Biochemist: The target is Prevent-host-death protein from Bacteroidota: MYIMAIIETTSRQFRERQKDFFELADKGEKVVIRRGRKQTYVLTPISEDDLYFTPEMIQRIKDAQQEIKEGKYISFNSVDEMNKYFESL

The starting minibinder is: MLEELVKSIAKLAEKYSEPVIFFIDPEGGIKILYVKIKPKILVRLNSPDVVKELTEERLEELARKYAGDNFVLIVN

Backbone model:
């Protein structure tokens, strides 16, 4: 049985003692950062192997989501039609 | 169906040296596959045969098989 402490801090306290909170998170403690009344974040260490999104990729994803909302896409109802389009590129 | 499609998309993504972004957008109980191959091309596929096979798990499995790490999968 593993006991995991939940450590809650504020954005101000986190700024003032960043090293302490990063070390706690590195040890597996659950560090929770409150920013204002409604914004709460969990500080979670990630490895190089788990980092999948650059800021550029995040922006590409957001742009694509907006294009989907706006209907800015080419629509196909069959795989054959889609593959013919891909071959023309 | 789905596997052949993902293989074709991965080959195209390699040609353009860009990661492929897959969007799965459930809509009224039917999943719709959106594929963004490069910044200016966004395609939507609404094929019943492909939609039947389409799960997040299956698409990720196939994308990794044919594109390695050169893809992003988003569930809307």
């Amino acid at each position: 049985m593993y006991i995991m402490a939940i450590i809650e801090t504020t954005s101000r306290q986190f700024r003032e003692r960043q090293k302490d909170f990063f070390e706690l998170a590195d040890k597996g403690e659950k560090v929770v950062i409150r920013r204002g009344r409604k914004q709460t974040y969990v500080l979670t260490p990630i490895s190089e192997d788990d980092l999948y999104f650059t800021p550029e990729m995040i922006q590409r994803i957001k742009d694509a989501q907006q294009e989907i909302k706006e209907g800015k896409y080419i629509s196909f109802n069959s795989v054959d039609e889609m593959n013919k389009y891909f071959e023309s590129l | 169906m789905l596997e052949e499609l993902v293989k074709s998309i991965a080959k195209l993504a390699e040609k353009y040296s860009e990661p492929v972004i897959f969007f799965i957008d459930p809509e009224g109980g039917i999943k719709i596959l959106y594929v963004k191959i490069k910044p200016k091309i966004l395609v939507r596929l609404n094929s019943p045969d492909v939609v039947k096979e389409l799960t997040e798990e299956r698409l990720e499995e196939l994308a990794r098989k044919y594109a390695g790490d050169n893809f992003v999968l988003i569930v809307n």

Structural biologist: All structures and binding effects here are computed predictions, not experimental measurements.

Biochemist: Binder Glu18 salt-bridges target Arg60, Ile21 touches target Met57 and Arg60, and Asn76 hydrogen-bonds to target Gln65. Would you expect E18N+I21W+N76H to loosen the binder's hold?

Structural biologist: No, the predicted hold is about unchanged. Asn18 loses the bridge, Trp21 meets target Arg60 and Ile61, and His76 keeps the hydrogen bond. Gains may offset losses.

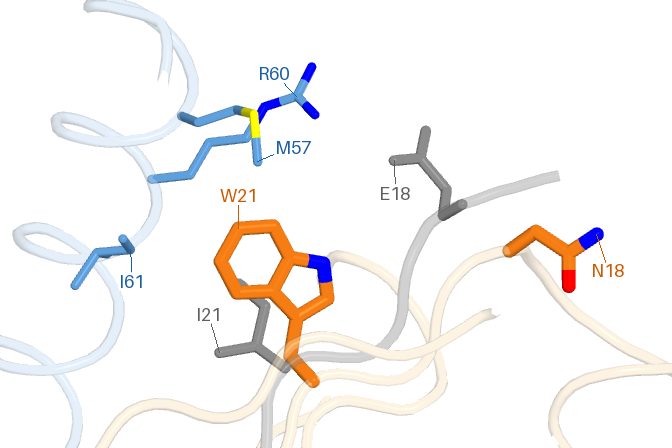
E18N and I21W near target Met57, Arg60 and Ile61, with old side chains gray, new ones orange and target residues blue. Only one of the repeated predictions is pictured each time, with dashes for its possible hydrogen bonds; a bond that most other predictions lack is treated as absent in the text.

Biochemist: Binder Tyr34 rests against target Ile68 and Tyr73. Does Y34F raise binding?

Structural biologist: It doesn't; predicted binding is flat. Phenylalanine keeps both contacts, so the hydroxyl seems dispensable.

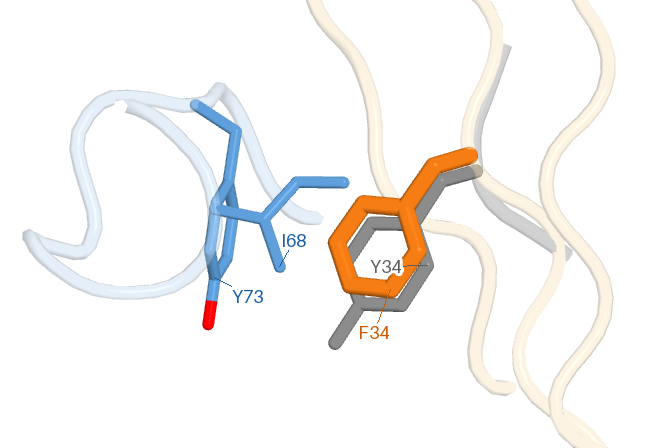
Y34F beside target Ile68 and Tyr73.

Biochemist: Binder Lys15 hydrogen-bonds to the backbone of target Leu89. Does K15I favour or disfavour binding?

Structural biologist: Neither, in the predictions. Ile15 makes no lasting contact, suggesting that this bond to the target's last residue contributes little.

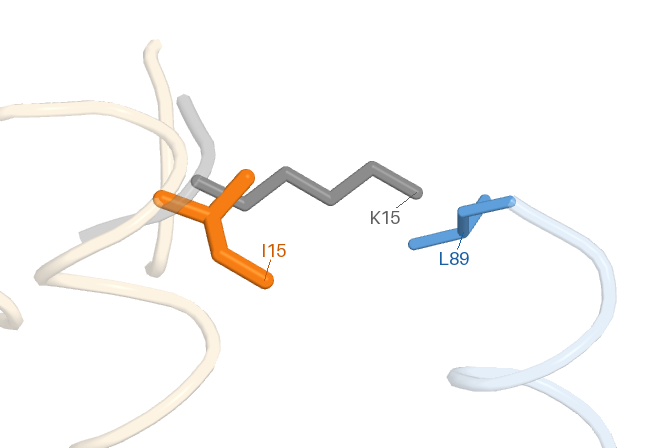
K15I near target Leu89.

Biochemist: Leu5, in the binder's first helix, touches target Val79 and Met82. Would L5A bind more weakly or more strongly?

Structural biologist: Far more strongly, by prediction, and this design becomes the reference for comparison. Ala5 keeps only target Val79, but binder Glu4 now reaches that residue too, while binder Ser8 hydrogen-bonds to target Asn83 and touches Phe86. The smaller side chain probably lets the helix settle closer.

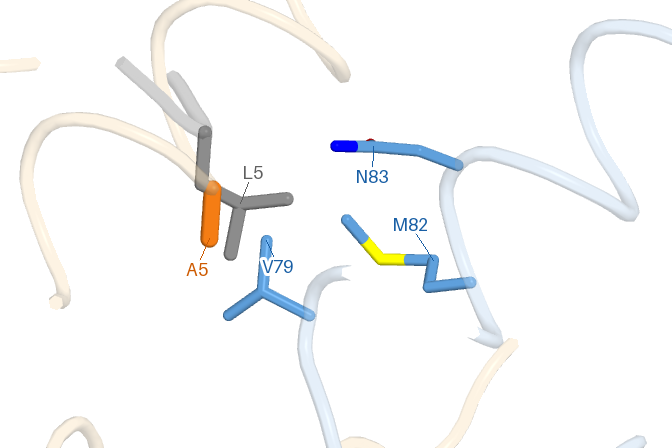
L5A with target Val79, Met82 and Asn83.

Biochemist: Val43, on the binder's third strand, contacts target Phe76 and Met82. Is binding diminished with V43I?

Structural biologist: No, it is predicted to stay level. Ile43 adds target Phe86, but binder Ile37 and Leu45 lose contacts, so the extra carbon may only redistribute packing.

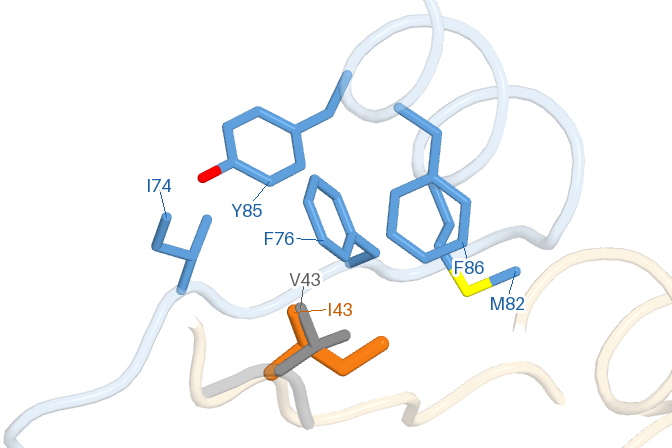
V43I among target Phe76, Met82 and Phe86.

Biochemist: Asp69, in a binder loop, has no stable target partner. Would you expect D69K to loosen the hold?

Structural biologist: No, the modelled hold is much the same. Lys69 gains a hydrogen bond to target Tyr52, but through its backbone, so the reversed charge may matter little.

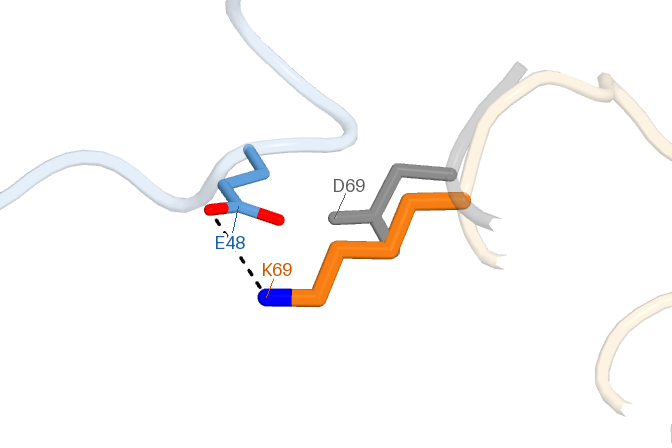
D69K near target Glu48.

Biochemist: Binder Arg44 pairs its backbone with target Ile74 and Phe76, lies against Tyr73 and Ser75, and hydrogen-bonds to that serine. Does R44P raise binding?

Structural biologist: It doesn't; it lowers predicted binding sharply. Pro44 keeps the packing but loses all those hydrogen bonds. Proline lacks an amide hydrogen and constrains the backbone, which likely disrupts the strand pairing.

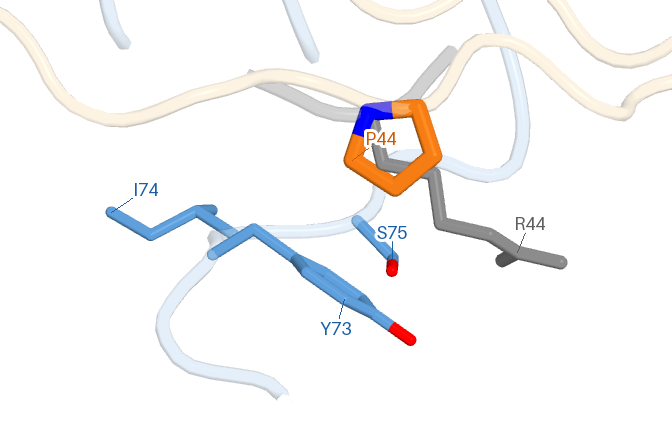
R44P opposite target Tyr73, Ile74 and Ser75.

Biochemist: At that same strand-pairing arginine, does R44F favour or disfavour binding?

Structural biologist: It is predicted to disfavour binding, though less than proline. Backbone pairing and packing survive, but the hydrogen bond to target Ser75 goes, suggesting that arginine's polar side chain also contributes.

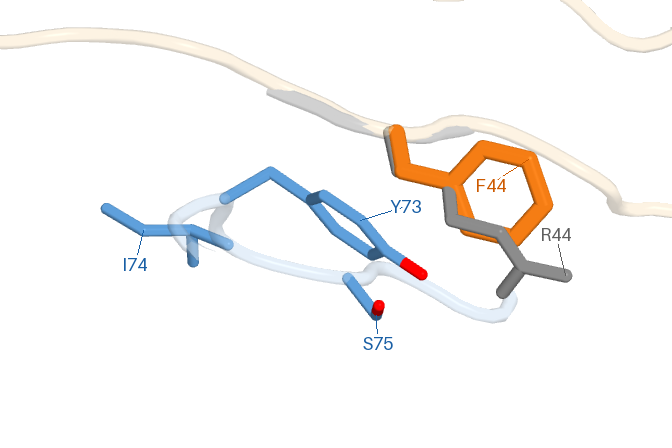
R44F opposite target Tyr73, Ile74 and Ser75.

Biochemist: Binder Leu12 touches target Phe86 and Leu89; Phe23 covers target Ile61, Ala64, Gln65 and Ile68; Leu45 meets target Phe76, Val79 and Met82. Would L12V+F23H+L45I be weaker or stronger than the reference?

Structural biologist: Weaker, the predictions say. Val12 loses target Leu89, His23 loses target Ile61, and Ile45 retains only target Met82. Reduced hydrophobic packing is plausible, but no single replacement can be blamed.

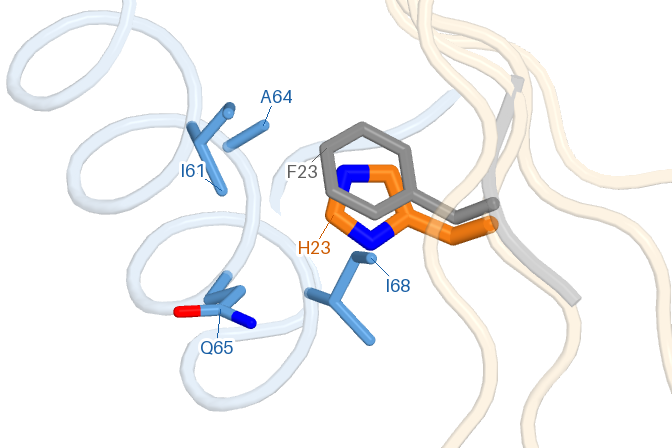
F23H against target Ile61, Ala64, Gln65 and Ile68.

Biochemist: Ser47, in a binder loop, touches target Ser78. Is binding diminished with S47Y?

Structural biologist: Yes, computed binding falls. Tyr47 adds target Phe76, Asn77 and a hydrogen bond to the Val79 backbone, yet binder Ala5, Ser8 and Val43 each lose packing. The ring may push neighbouring surfaces apart.

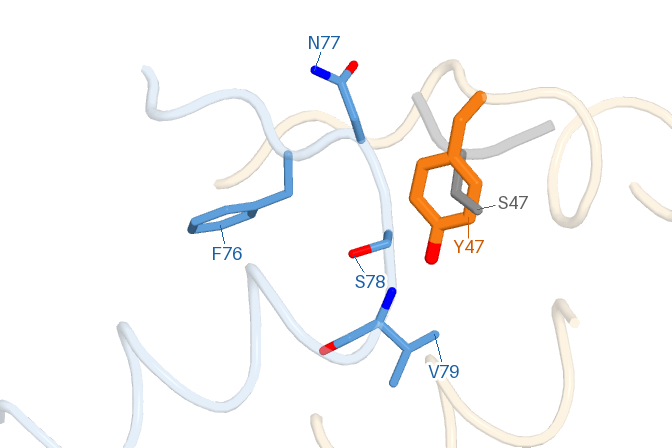
S47Y beside target Phe76, Asn77, Ser78 and Val79.

Biochemist: Binder Leu45 sits against target Phe76, Val79 and Met82. Would you expect L45F to loosen the hold?

Structural biologist: Yes, the predicted hold loosens. Phe45 and binder Ala5 both lose target Val79, and binder Asn46 stops pairing with target Phe76. The ring is probably too bulky here.

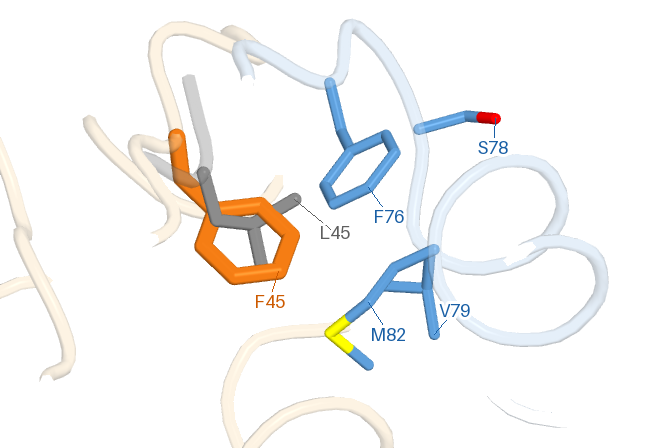
L45F among target Phe76, Val79 and Met82.

Biochemist: Binder Lys38 grazes target Arg60, Val43 contacts target Phe76 and Met82, and Asp69 lacks a steady partner. Does K38S+V43I+D69K raise binding?

Structural biologist: It does in the predictions, making this the reference. Ile43 adds target Phe86, while Ser38 and Lys69 make no persistent contact. Removing a positive charge near target Arg60 may help. However, although the other two replacements are neutral singly, K38S never appears alone, so credit belongs to the combination.

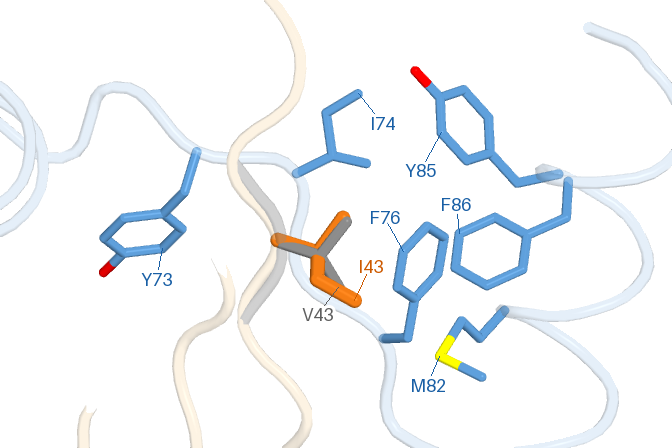
V43I with target Phe76, Met82, Tyr85 and Phe86.

Biochemist: Binder Tyr34 and Leu42 both touch target Ile68 and Tyr73. That leucine also meets target Glu67 and pairs with Ile74, while binder Asn76 hydrogen-bonds to target Gln65. Does Y34F+L42E+N76S favour or disfavour binding?

Structural biologist: It strongly disfavours predicted binding, leaving no reliable bound arrangement to inspect. I suspect a glutamate placed amid hydrophobic packing and near acidic target Glu67, but its effect is not isolated.

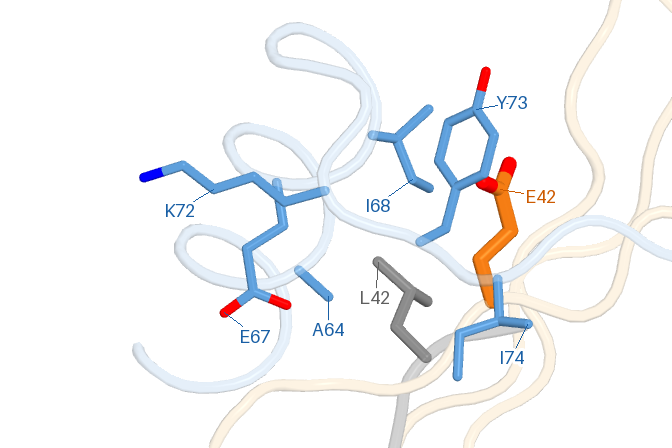
L42E overlaid on the earlier design's pose, near target Glu67, Ile68, Tyr73 and Ile74.

Biochemist: Binder Ser8 engages target Asn83 and Phe86, Ile41 skims target Tyr85 and Leu89, and Ile43 contacts target Phe76, Met82 and Phe86. Would S8T+I41N+I43W be weaker or stronger?

Structural biologist: Far weaker, by prediction, and the binder's placement becomes uncertain. Tryptophan might overfill the hydrophobic cluster, though either other replacement could contribute.

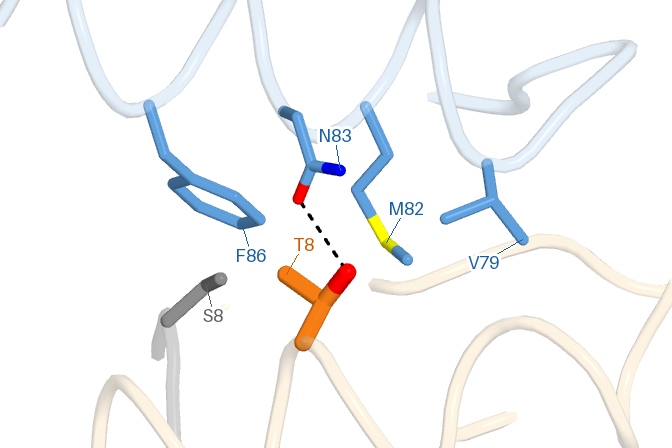
S8T near target Val79, Met82, Asn83 and Phe86.

Biochemist: Binder Ile43 occupies that cluster, Asn46 pairs with the backbone of target Phe76, and Ser47 touches target Ser78. Is binding diminished with I43V+N46W+S47H?

Structural biologist: Yes, modelled binding drops steeply. Val43 loses target Met82, Trp46 keeps the pairing, and His47 switches to target Asn77. These modest changes hardly explain such a large drop, though the bulkier loop may fit poorly.

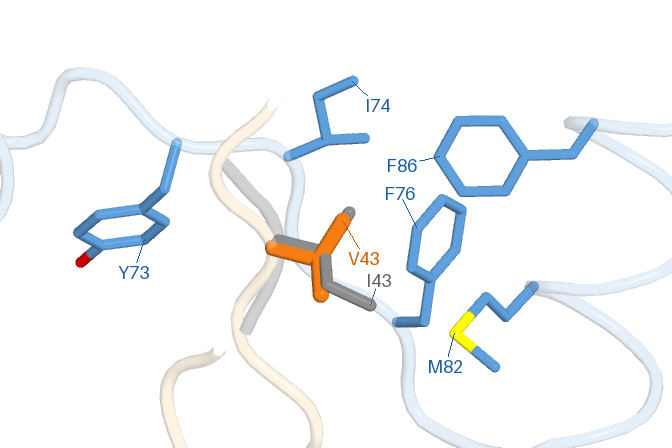
I43V with target Phe76, Met82 and Phe86.

Biochemist: Lys36, on the binder's second strand, touches target Ala64 and salt-bridges Glu67. Would you expect K36M to loosen the hold?

Structural biologist: Yes, the predicted hold loosens greatly. The binder shifts, Met36 meets target Arg60 instead, and binder Ser8 and Leu42 lose contacts. The charge pair probably helps keep the two proteins aligned.

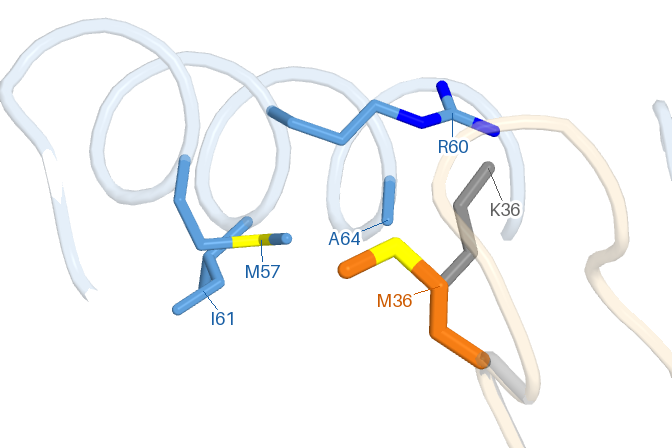
K36M with the old binder laid onto the new pose, near target Met57, Arg60, Ile61 and Ala64.

Biochemist: Binder Glu4 touches target Val79 and hydrogen-bonds to Asn83, but lies near the target's like-charged Asp80. Does E4V raise binding?

Structural biologist: It doesn't; predicted binding falls sharply. Val4 makes no stable contact. Losing glutamate's reach and hydrogen bond apparently outweighs any relief from repulsion.

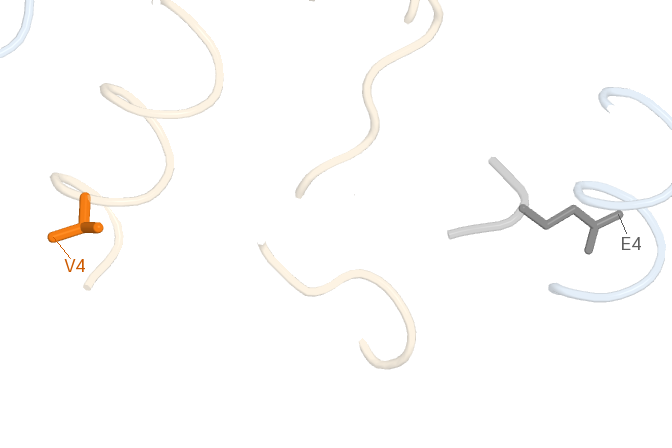
E4V with the old binder laid onto the new pose and no target residue close enough to draw.

Biochemist: Asp25, on the binder's first strand, only brushes target Ile68. Does D25I favour or disfavour binding?

Structural biologist: It favours predicted binding and is kept. Ile25 nestles against target Ile68, although binder Asn76 loses its bond to target Gln65. A hydrocarbon likely suits this nonpolar neighbour better than a carboxylate does.

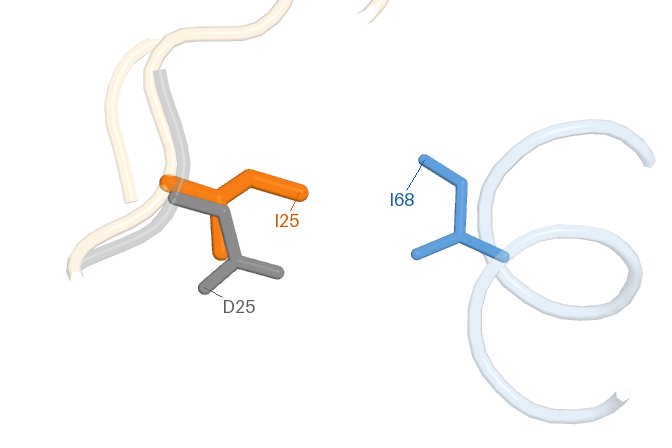
D25I beside target Ile68.

Biochemist: Which design is best overall?

Structural biologist: L5A+D25I+K38S+V43I+D69K, which has a confidently modelled interface and is predicted to bind far better than the start: MLEEAVKSIAKLAEKYSEPVIFFIIPEGGIKILYVKISPKILIRLNSPDVVKELTEERLEELARKYAGKNFVLIVN

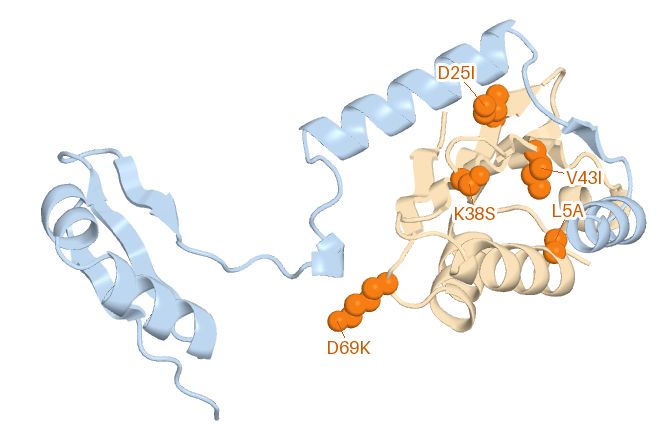
The final complex, with the target pale blue, the binder pale orange and side chains that differ from the start as orange spheres.

Biochemist: What does this target want from a binder?

Structural biologist: The predictions favour a strand whose positions 42, 44 and 46 pair with the backbones of target Ile74 and Phe76. On that binder strand, they favour leucine at 42 and 45, valine or isoleucine at 43, and arginine at 44. The binder's first helix does best with a small Ala5 against target Val79, Glu4 and Ser8 hydrogen-bonding to target Asn83, and hydrophobic Ile9 and Leu12 against target Phe86.

Along the target helix from Met57 to Ile68, the favoured binder surface is hydrophobic, with Ile21, Phe23, Ile25 and an aromatic ring at 34, plus Lys36 to bridge target Glu67. The predictions argue against proline in the pairing strand, large rings at binder positions 44, 45 or 47, and nonpolar replacements for binder Glu4 or Lys36.